# Swapping side chains on a minibinder for a Pseudomonas TIGR02391 family protein

The target was a TIGR02391 family protein from Pseudomonas.

Target sequence: MIFGYIDLAVRFFDSPDLAISTAFRRLEDIVRDRIGVYDKSGSNLFKRAFEGDQSVLHWDDLDRGEQTGKSGLFVAVFLAYRNPRAHREMITDPSEAVREFMLINQLYILEALSIPRVNDVSV

Starting binder: SEEAEEERQESIQDLSENIESQAEEIKQLKEELKEAKEELDELEDDGSDDSDEEAASTRRTIASLKLQIDVLEESIEDLKVMKKRLQ

Folding the sequences together gives this model.
């Protein structure tokens, strides 16, 4: 399985906040392993991974505005939804939790579609 | 309660709409994949140096399209599992 979070979907309603927290942690681990940078977390990790012309990862055939938007989505979602969970226990309404999980699902799709930049120009 | 039932139905609708959107994207990607495979067949028949470079680019496009389809198919499976749990 490319995503590896079907187990979270199966048990989602048993503990939605745990499923969401675990999904964020796994996404962070996936990206950290892909770019080989183990001293970063949260928004700093995603900025190193996706932000700007010197990012480690990017999406092929997208214009600069789309690249900026997609990279910013990772940072914004973690700040809005993951960081509050790191600071306190949360009980999220099931319908809101489903929407948050679908948002994380979009981040997983974007991560899976990203490719390493080709920075080696031999002349 | 009535509010809980309304929230459950809203979640089912949200999941359904997301599944349908991803399924439509898969349909479009499969059409693009078919076109890319036809282009590759034409380029491989040509055999020129320019055609070899275009063929390599087309092979990367095909690999990318296959990956996008696989990613979306797995995503849809996950969302369907969640939807079934609500029903």
């Amino acid at each position: 399985m490319i995503f590896g979070y079907i187990d979270l979907a199966v048990r989602f309603f048993d503990s939605p906040d745990l499923a969401i927290s675990t999904a964020f942690r796994r996404l962070e681990d996936i990206v950290r392993d892909r770019i080989g940078v183990y001293d970063k977390s949260g928004s700093n990790l995603f900025k190193r991974a996706f932000e700007g012309d010197q990012s480690v990862l990017h999406w092929d055939d997208l214009d600069r505005g789309e690249q900026t938007g997609k990279s910013g989505l990772f940072v914004a979602v973690f700040l809005a939804y993951r960081n509050p969970r790191a600071h306190r226990e949360m009980i999220t309404d099931p319908s809101e939790a489903v929407r948050e999980f679908m948002l994380i699902n979009q981040l997983y799709i974007l991560e899976a579609l990203s490719i390493p930049r080709v920075n080696d120009v031999s002349v | 309660s009535e509010e809980a039932e309304e929230e459950r139905q809203e979640s089912i609708q949200d999941l359904s709409e997301n599944i349908e959107s991803q399924a439509e994207e898969i349909k479009q990607l499969k059409e693009e994949l078919k076109e890319a495979k036809e282009e590759l067949d034409e380029l491989e028949d040509d055999g020129s140096d320019d055609s070899d470079e275009e063929a390599a680019s087309t092979r990367r496009t095909i690999a990318s399209l296959k990956l996008q389809i696989d990613v979306l198919e797995e995503s849809i499976e996950d969302l369907k599992v969640m939807k079934k749990r609500l029903q």

All structures and binding effects described here were predicted by computer, and none was measured.

## Design 1: E74Y, L79I, M82F, R85Y

With these four swaps in the binder's second helix, the design scored far below the starting binder and was dropped. Originally, binder Glu74 lay against target Met1 and Ile2, Leu79 grazed Met102 and Asn105, and Met82 nestled among Ala9, Phe12 and Phe101. Binder Arg85 touched target Phe13 and formed a salt bridge with Asp14, which tyrosine cannot do. The variant could not be placed reliably on the target, and no single swap could be blamed.

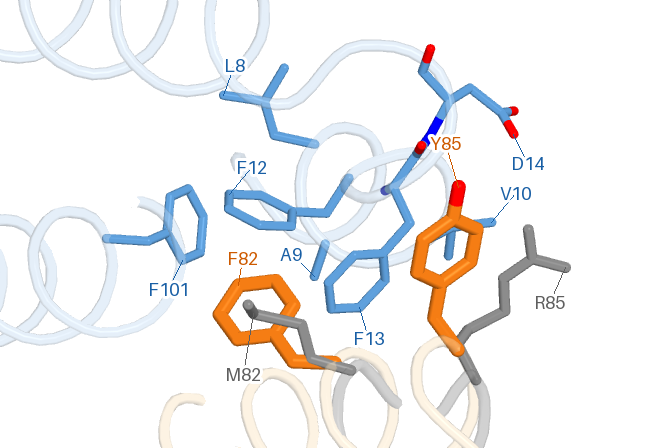
M82F and R85Y near target Ala9, Phe12, Phe13, Asp14 and Phe101, with old side chains gray, new ones orange and target residues blue. In every panel, a dashed line is a polar contact in that particular model; the description keeps to bonds found in a majority of the models.

## Design 2: D70N

D70N left predicted binding about unchanged and was not kept. Asp70, on the binder's second helix, had rested against target Ile2, whereas the uncharged asparagine made no lasting contact. Neither the charge nor that contact seemed to matter much.

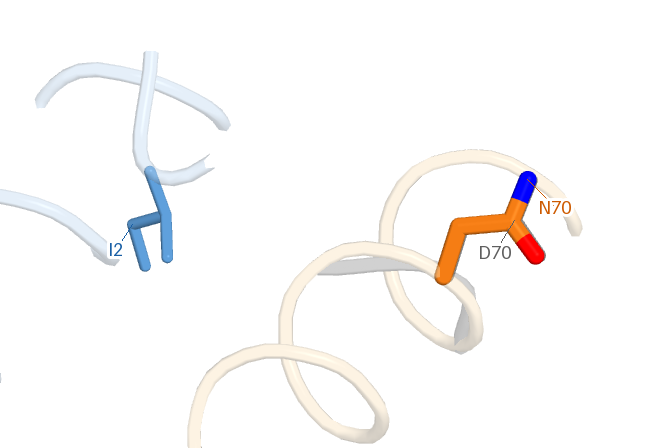
D70N beside target Ile2.

## Design 3: L79Y, R85H

This pair was predicted to bind more tightly than the starting binder and became the best design so far. Where binder Leu79 had only brushed target Met102 and Asn105, tyrosine packed against both and hydrogen-bonded to Asn105. A ring with a polar tip plausibly suited these neighbors, one greasy and one polar. Binder His85 gave up the salt bridge to target Asp14, but stayed on Phe13 and hydrogen-bonded to the backbone of Val10. Either swap could have supplied the gain.

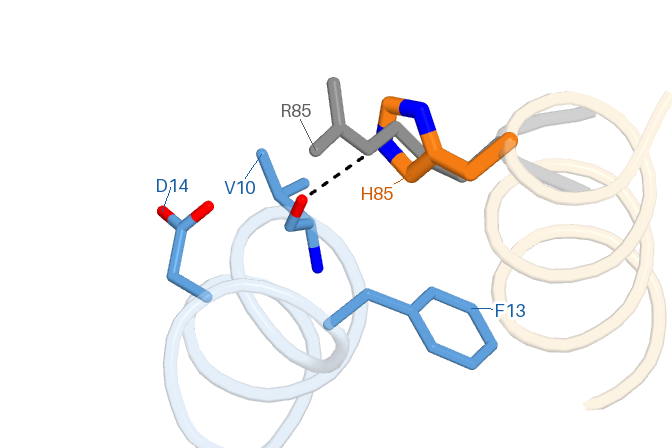
R85H with target Val10, Phe13 and Asp14.

## Design 4: E74L

On its own, E74L was predicted to diminish binding sharply, so it was discarded. In the best design so far, binder Glu74 lay against Phe3, in a loop near the target's N-terminus. Leucine might seem a natural partner for an aromatic ring, yet no dependable binding arrangement emerged. The old contact did not explain so large a loss.

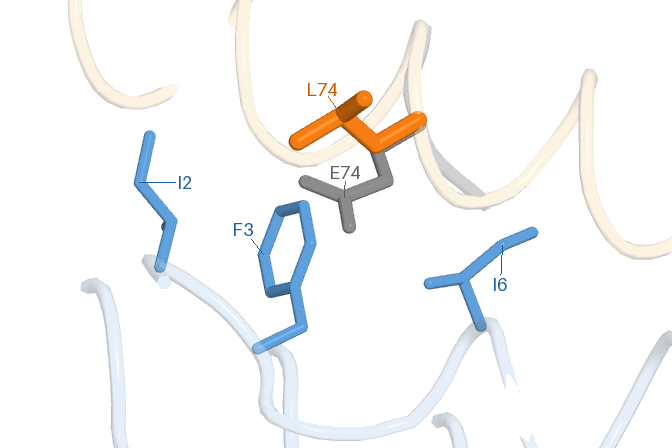
E74L near target Ile2, Phe3 and Ile6.

## Design 5: E10D, L72Q, E74R, L86V

The combination scored below the best design so far and was set aside. Glu10, on the binder's first helix, had formed a salt bridge with target Arg99, but the shorter aspartate only skimmed Ser95. Binder Gln72, Arg74 and Val86 kept their predecessors' target partners: Ile109 (faintly), Phe3 and Phe13, respectively. The broken salt bridge may have contributed, as may the loss of binder His85's contact with target Phe13.

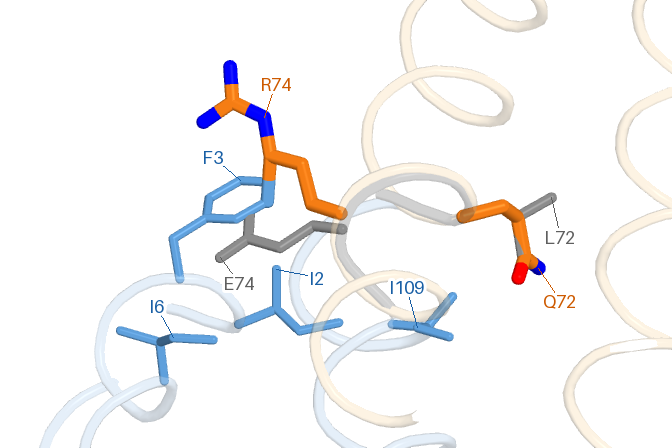
E74R and L72Q with target Ile2, Phe3, Ile6 and Ile109.

## Design 6: E7V, L15V, D78N, V81M

Predicted binding was much weaker with these swaps, and none was retained. Binder Glu7 had sat near the like charge of target Asp93, while Leu15 packed on Val98 and Met102. On the second helix, binder Asp78 met target Ile6 and Ala9, and Val81 met Val10. Valine at position 15 may have been too short for its hydrophobic patch, but the variant had no trustworthy placement in which to check.

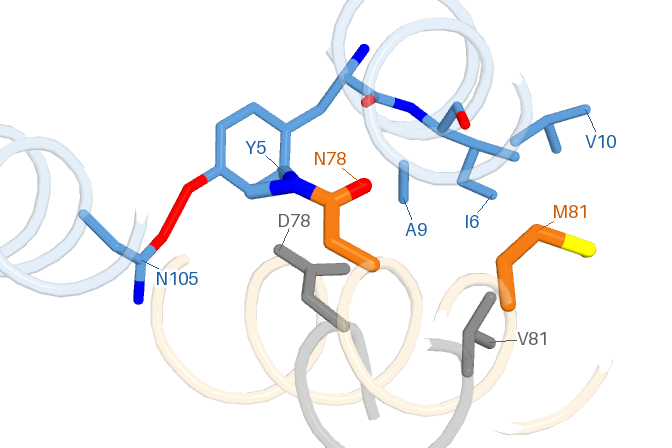
D78N and V81M near target Ile6, Ala9 and Val10.

## Design 7: M82F

Tried alone, M82F scored far below the best design so far and was not adopted. Binder Met82 had occupied a hydrophobic pocket formed by target Ala9, Phe12, Val98 and Phe101. Phenylalanine is also hydrophobic, but bulkier and less flexible. It may have been hard to accommodate in this version of the binder, although the model gave no credible complex to confirm that.

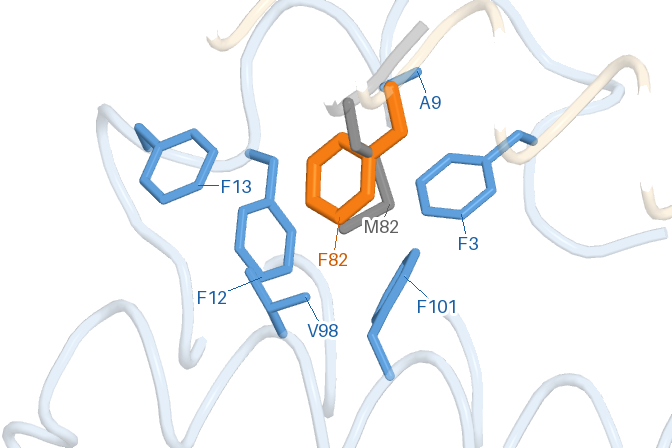
M82F among target Ala9, Phe12, Phe13, Val98 and Phe101.

## Design 8: E10Q, Q68V, Y79A, L86F

This design was predicted to bind far more weakly and went no further. The swaps removed the charge that paired binder Glu10 with target Arg99, along with the Tyr79 ring and hydroxyl that engaged target Met102 and Asn105. They also altered binder Gln68 and Leu86, which had touched target Leu113 and Phe13, respectively. With so much changed and the binder's position uncertain, the costs could not be separated.

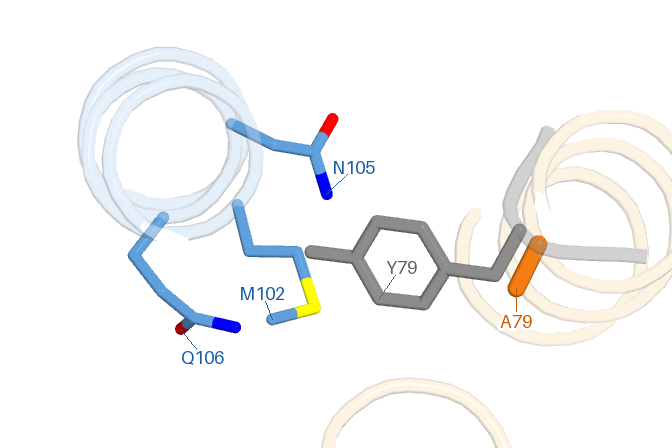
Y79A near target Met102, Asn105 and Gln106.

## Design 9: D14L

D14L was predicted to boost binding, giving a new best design so far. Asp14, on the binder's first helix, had formed a salt bridge with target Arg99. Leucine still touched Arg99 and also packed against Ser95 and Val98. Nearby, binder Glu7 gained hydrogen bonds to target Ser95. Exposed salt bridges compete with water, so covering nonpolar surface was probably worth more here than pairing charges.

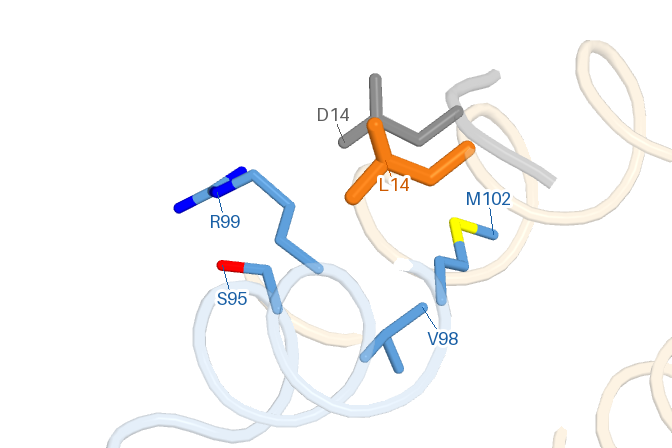
D14L with target Ser95, Val98, Arg99 and Met102.

## Design 10: E7S, L67Y, E74Q, D78R

Together these swaps scored below the best design so far and were not carried forward. Binder Ser7 kept a hydrogen bond to target Ser95 but lost glutamate's packing on Asp93 and Pro94. Binder Tyr67 moved from leucine's partner, target Leu113, to Glu111 and Ala112. Binder Gln74 traded a hydrogen bond with target Tyr108 for contact with Tyr5, and Arg78 left target Ile6 while reaching Phe101 and Asn105.

The salt bridge between binder Glu10 and target Arg99 also vanished. The new contacts apparently did not offset the losses.

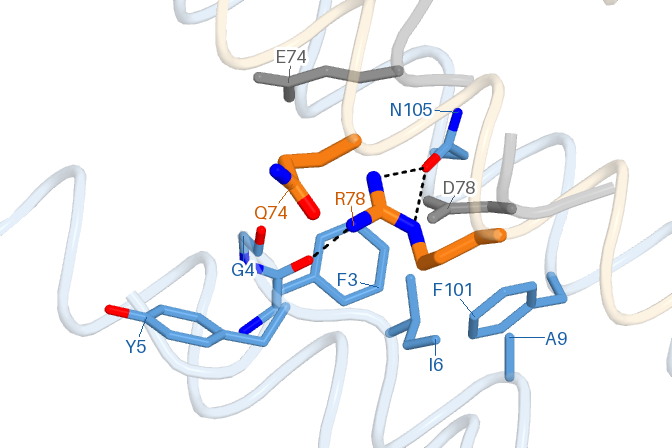
D78R and E74Q with target Tyr5, Ile6, Ala9, Phe101 and Asn105.

## Design 11: L15V, V71I

Though chemically modest, this pair was predicted to diminish binding greatly and was dropped. Binder Leu15 had covered target Val98 and Met102, and Val71 had rested on Ile109. No convincing complex was found afterward. L15V had also appeared in design 6, which cast suspicion on the shorter side chain, but it was never tested alone.

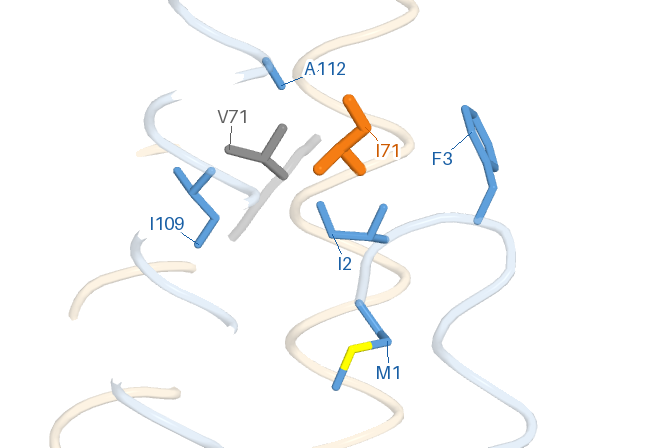
V71I near target Ile2, Phe3, Ile109 and Ala112.

## Design 12: S11T, E53K, L67Y, E77S

These swaps scored above the best design so far, and all four were kept. Binder Ser11 had hydrogen-bonded to the backbone of target Ser95. Threonine, with its extra methyl group, packed on Ser95 and Val98 and hydrogen-bonded to Arg99. Binder Tyr67 again left target Leu113 to lie against Glu111 and Ala112, with a hydrogen bond to Glu111.

Binder position 53 made no lasting target contact either way, and Ser77 lost glutamate's faint touch on target Ile6. Thr11 and Tyr67 were thus the likelier contributors, though neither was isolated.

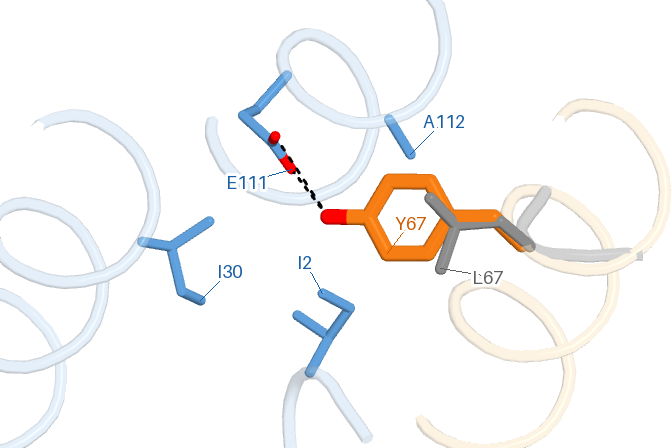
L67Y with target Ile2, Ile30, Glu111 and Ala112.

## Design 13: E7I, L15F, Q22E, Q68N

The resulting binder was predicted to bind much more weakly and was discarded. Replacing binder Glu7 removed a like charge near target Asp93, but the other swaps put a bulky ring at position 15, by target Val98 and Met102, and shortened Gln68, which had reached Ala112 and Leu113. Binder Gln22 had only grazed target Asn105 and Ile109. The variant's placement was too uncertain to show which swap mattered.

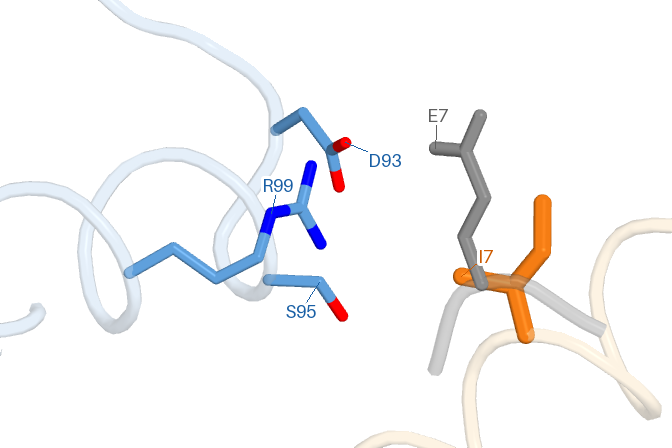
E7I near target Asp93, Ser95 and Arg99.

## Design 14: D78A, Y79F, V81A, M82F

This set scored about level with the best design so far, which stayed in place. Binder Ala78 and Ala81 lost most of their predecessors' target contact around Ala9. Binder Phe79 stayed on target Met102 and Asn105, but lost Phe101 and the hydrogen bond to Asn105.

Unlike in design 7, binder Phe82 settled into the pocket, adding target Ala9 to methionine's partners Phe12, Phe13, Val98 and Phe101. Its fit evidently depended on the rest of the binder, and a gain there may have masked losses nearby.

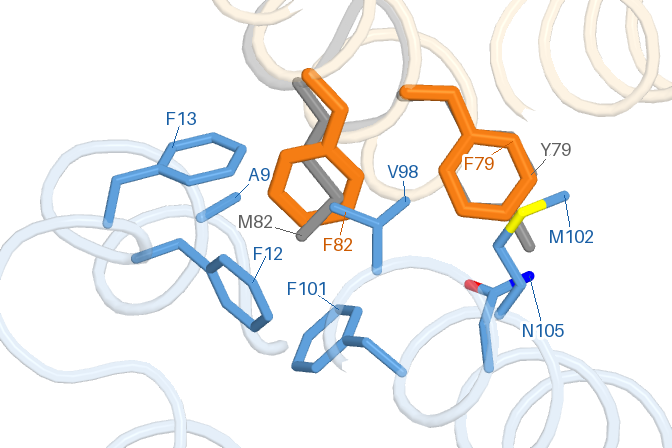
M82F and Y79F with target Ala9, Phe12, Phe13, Val98, Phe101, Met102 and Asn105.

## Design 15: L14Q, Y67R, Q68E, S75A

A large drop in predicted binding followed these swaps, and none was kept. Binder Gln14 only brushed target Met102, where leucine had packed. Binder Arg67 lost tyrosine's contacts with target Glu111 and Ala112 and brought its positive charge close to Arg34. Binder Glu68 kept target Leu113 but not Ala112, and Ala75 lacked the hydroxyl that had bonded to Asn105. Each change was a plausible liability.

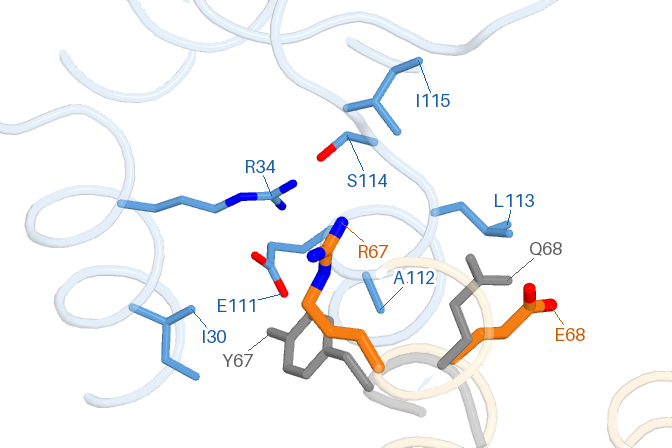
Y67R and Q68E with target Arg34, Glu111, Ala112 and Leu113.

## Design 16: Q68Y, L72G, S75N, L86A

This design scored far below the best design so far and was abandoned. Binder Leu72 had covered target Ile109, and Leu86 had touched Phe13, Pro94 and Val98. Glycine and alanine offer little to such surfaces, and glycine also tends to loosen helices. The other swaps altered binder Gln68, against target Ala112 and Leu113, and Ser75, bonded to Asn105. Without a reliable complex, these remained only possible causes.

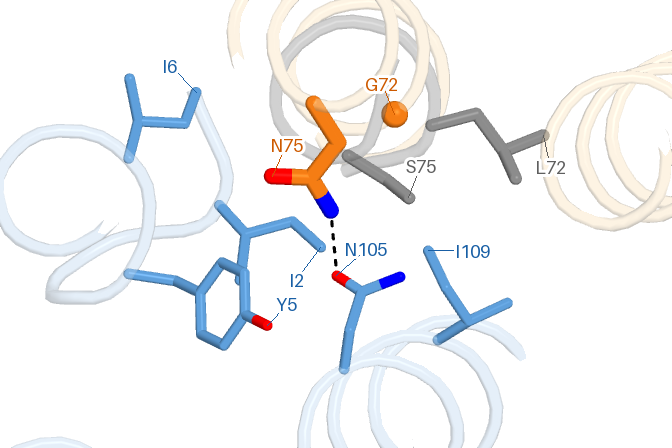
S75N and L72G near target Asn105 and Ile109.

## Design 17: N18Y, V71Y, S77V, Y79H

These four swaps were predicted to diminish binding severely and were not retained. Large rings replaced binder Asn18, against target Met102, and Val71, against Ile109 and Ala112. Histidine shortened the reach of binder position 79 toward target Phe101, Met102 and Asn105, while Ser77 had no steady partner to lose. Crowding was conceivable, but the model could not place the variant with any assurance.

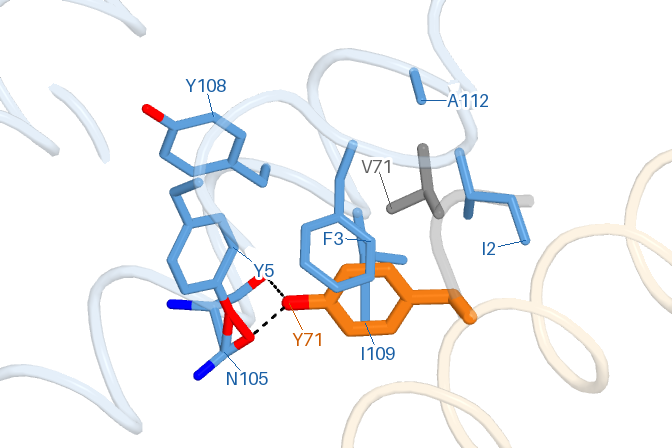
V71Y near target Tyr108, Ile109 and Ala112.

## Design 18: V81G

V81G made little difference to predicted binding and was not taken up. Binder Val81 had touched target Ala9, and glycine made no lasting contact. Since even removing the side chain was tolerated, this position seemed to carry little of the interface.

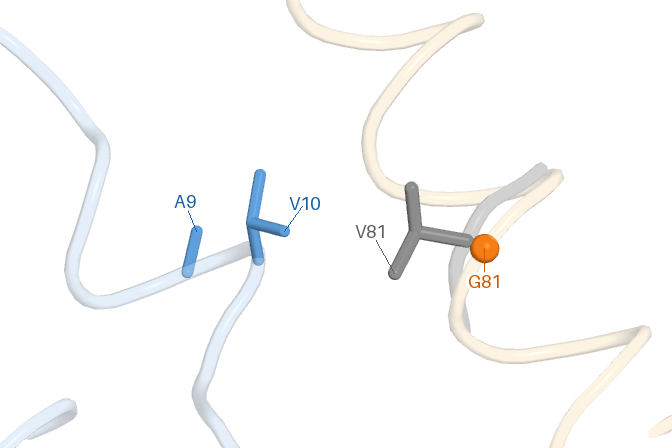
V81G beside target Ala9 and Val10.

## Design 19: A4K, S64N, E73S, M82F

With these swaps, the binder was predicted to bind more tightly than the best design so far, and all were kept. Binder Ala4 had no steady target partner, but the longer, positive lysine formed a salt bridge with target Asp93. Binder Phe82 again added target Ala9 to the pocket contacts of methionine. Binder positions 64 and 73 had no lasting target contact before or after.

The contacts pointed to Lys4 and Phe82, without dividing the credit. Phe82 was accommodated here with no smaller neighbors, so the swaps kept since design 7 may have helped it fit.

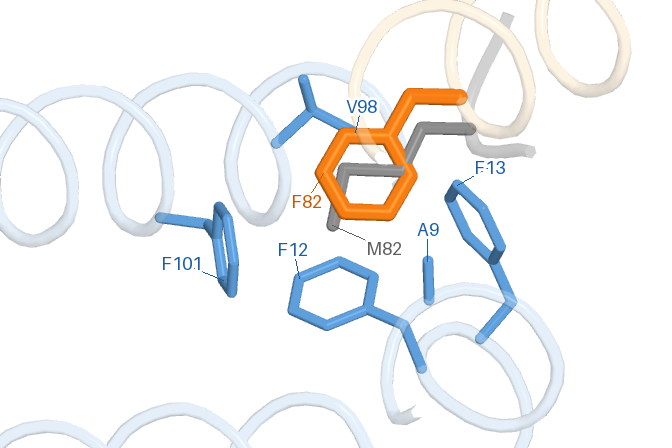
M82F with target Ala9, Phe12, Phe13, Val98 and Phe101.

## The final design and what the target favors

Design 19 was the best overall, scoring far above the starting binder with a confidently predicted interface. It carried A4K, S11T, D14L, E53K, S64N, L67Y, E73S, E77S, L79Y, M82F and R85H.

Final binder: SEEKEEERQETIQLLSENIESQAEEIKQLKEELKEAKEELDELEDDGSDDSDKEAASTRRTIANLKYQIDVLSESISDYKVFKKHLQ

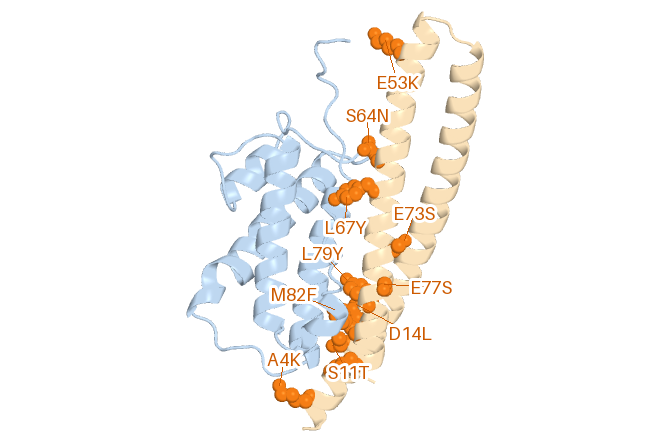
The whole final complex, with the target pale blue, the binder pale orange and side chains that differ from the start as orange spheres.

The predictions favored hydrophobic cover for target Val98 and Met102, supplied by binder Leu14 and Leu15. Leucine in place of aspartate at position 14 was the only gain traced to a single swap. Binder position 82 filled the pocket of target Ala9, Phe12, Phe13, Val98 and Phe101, with His85 and Leu86 alongside. Methionine suited that pocket, while phenylalanine did so only in later versions of the binder. Val71 and Leu72 provided aliphatic cover for target Ile109.

The favored designs also matched the target's polar groups. Binder Tyr79 and Ser75 hydrogen-bonded to target Asn105, Tyr67 to Glu111, Thr11 to Arg99 and Gln68 to the backbone of Ala112, while Lys4 paired with Asp93. Binder positions 70 and 81 appeared to matter little.

The predictions argued against leucine at binder position 74. More tentatively, because these swaps came in groups, they disfavored resizing Leu15 or Val71, stripping away the side chains of Leu72, Tyr79 or Leu86, and placing a positive charge at position 67, near target Arg34.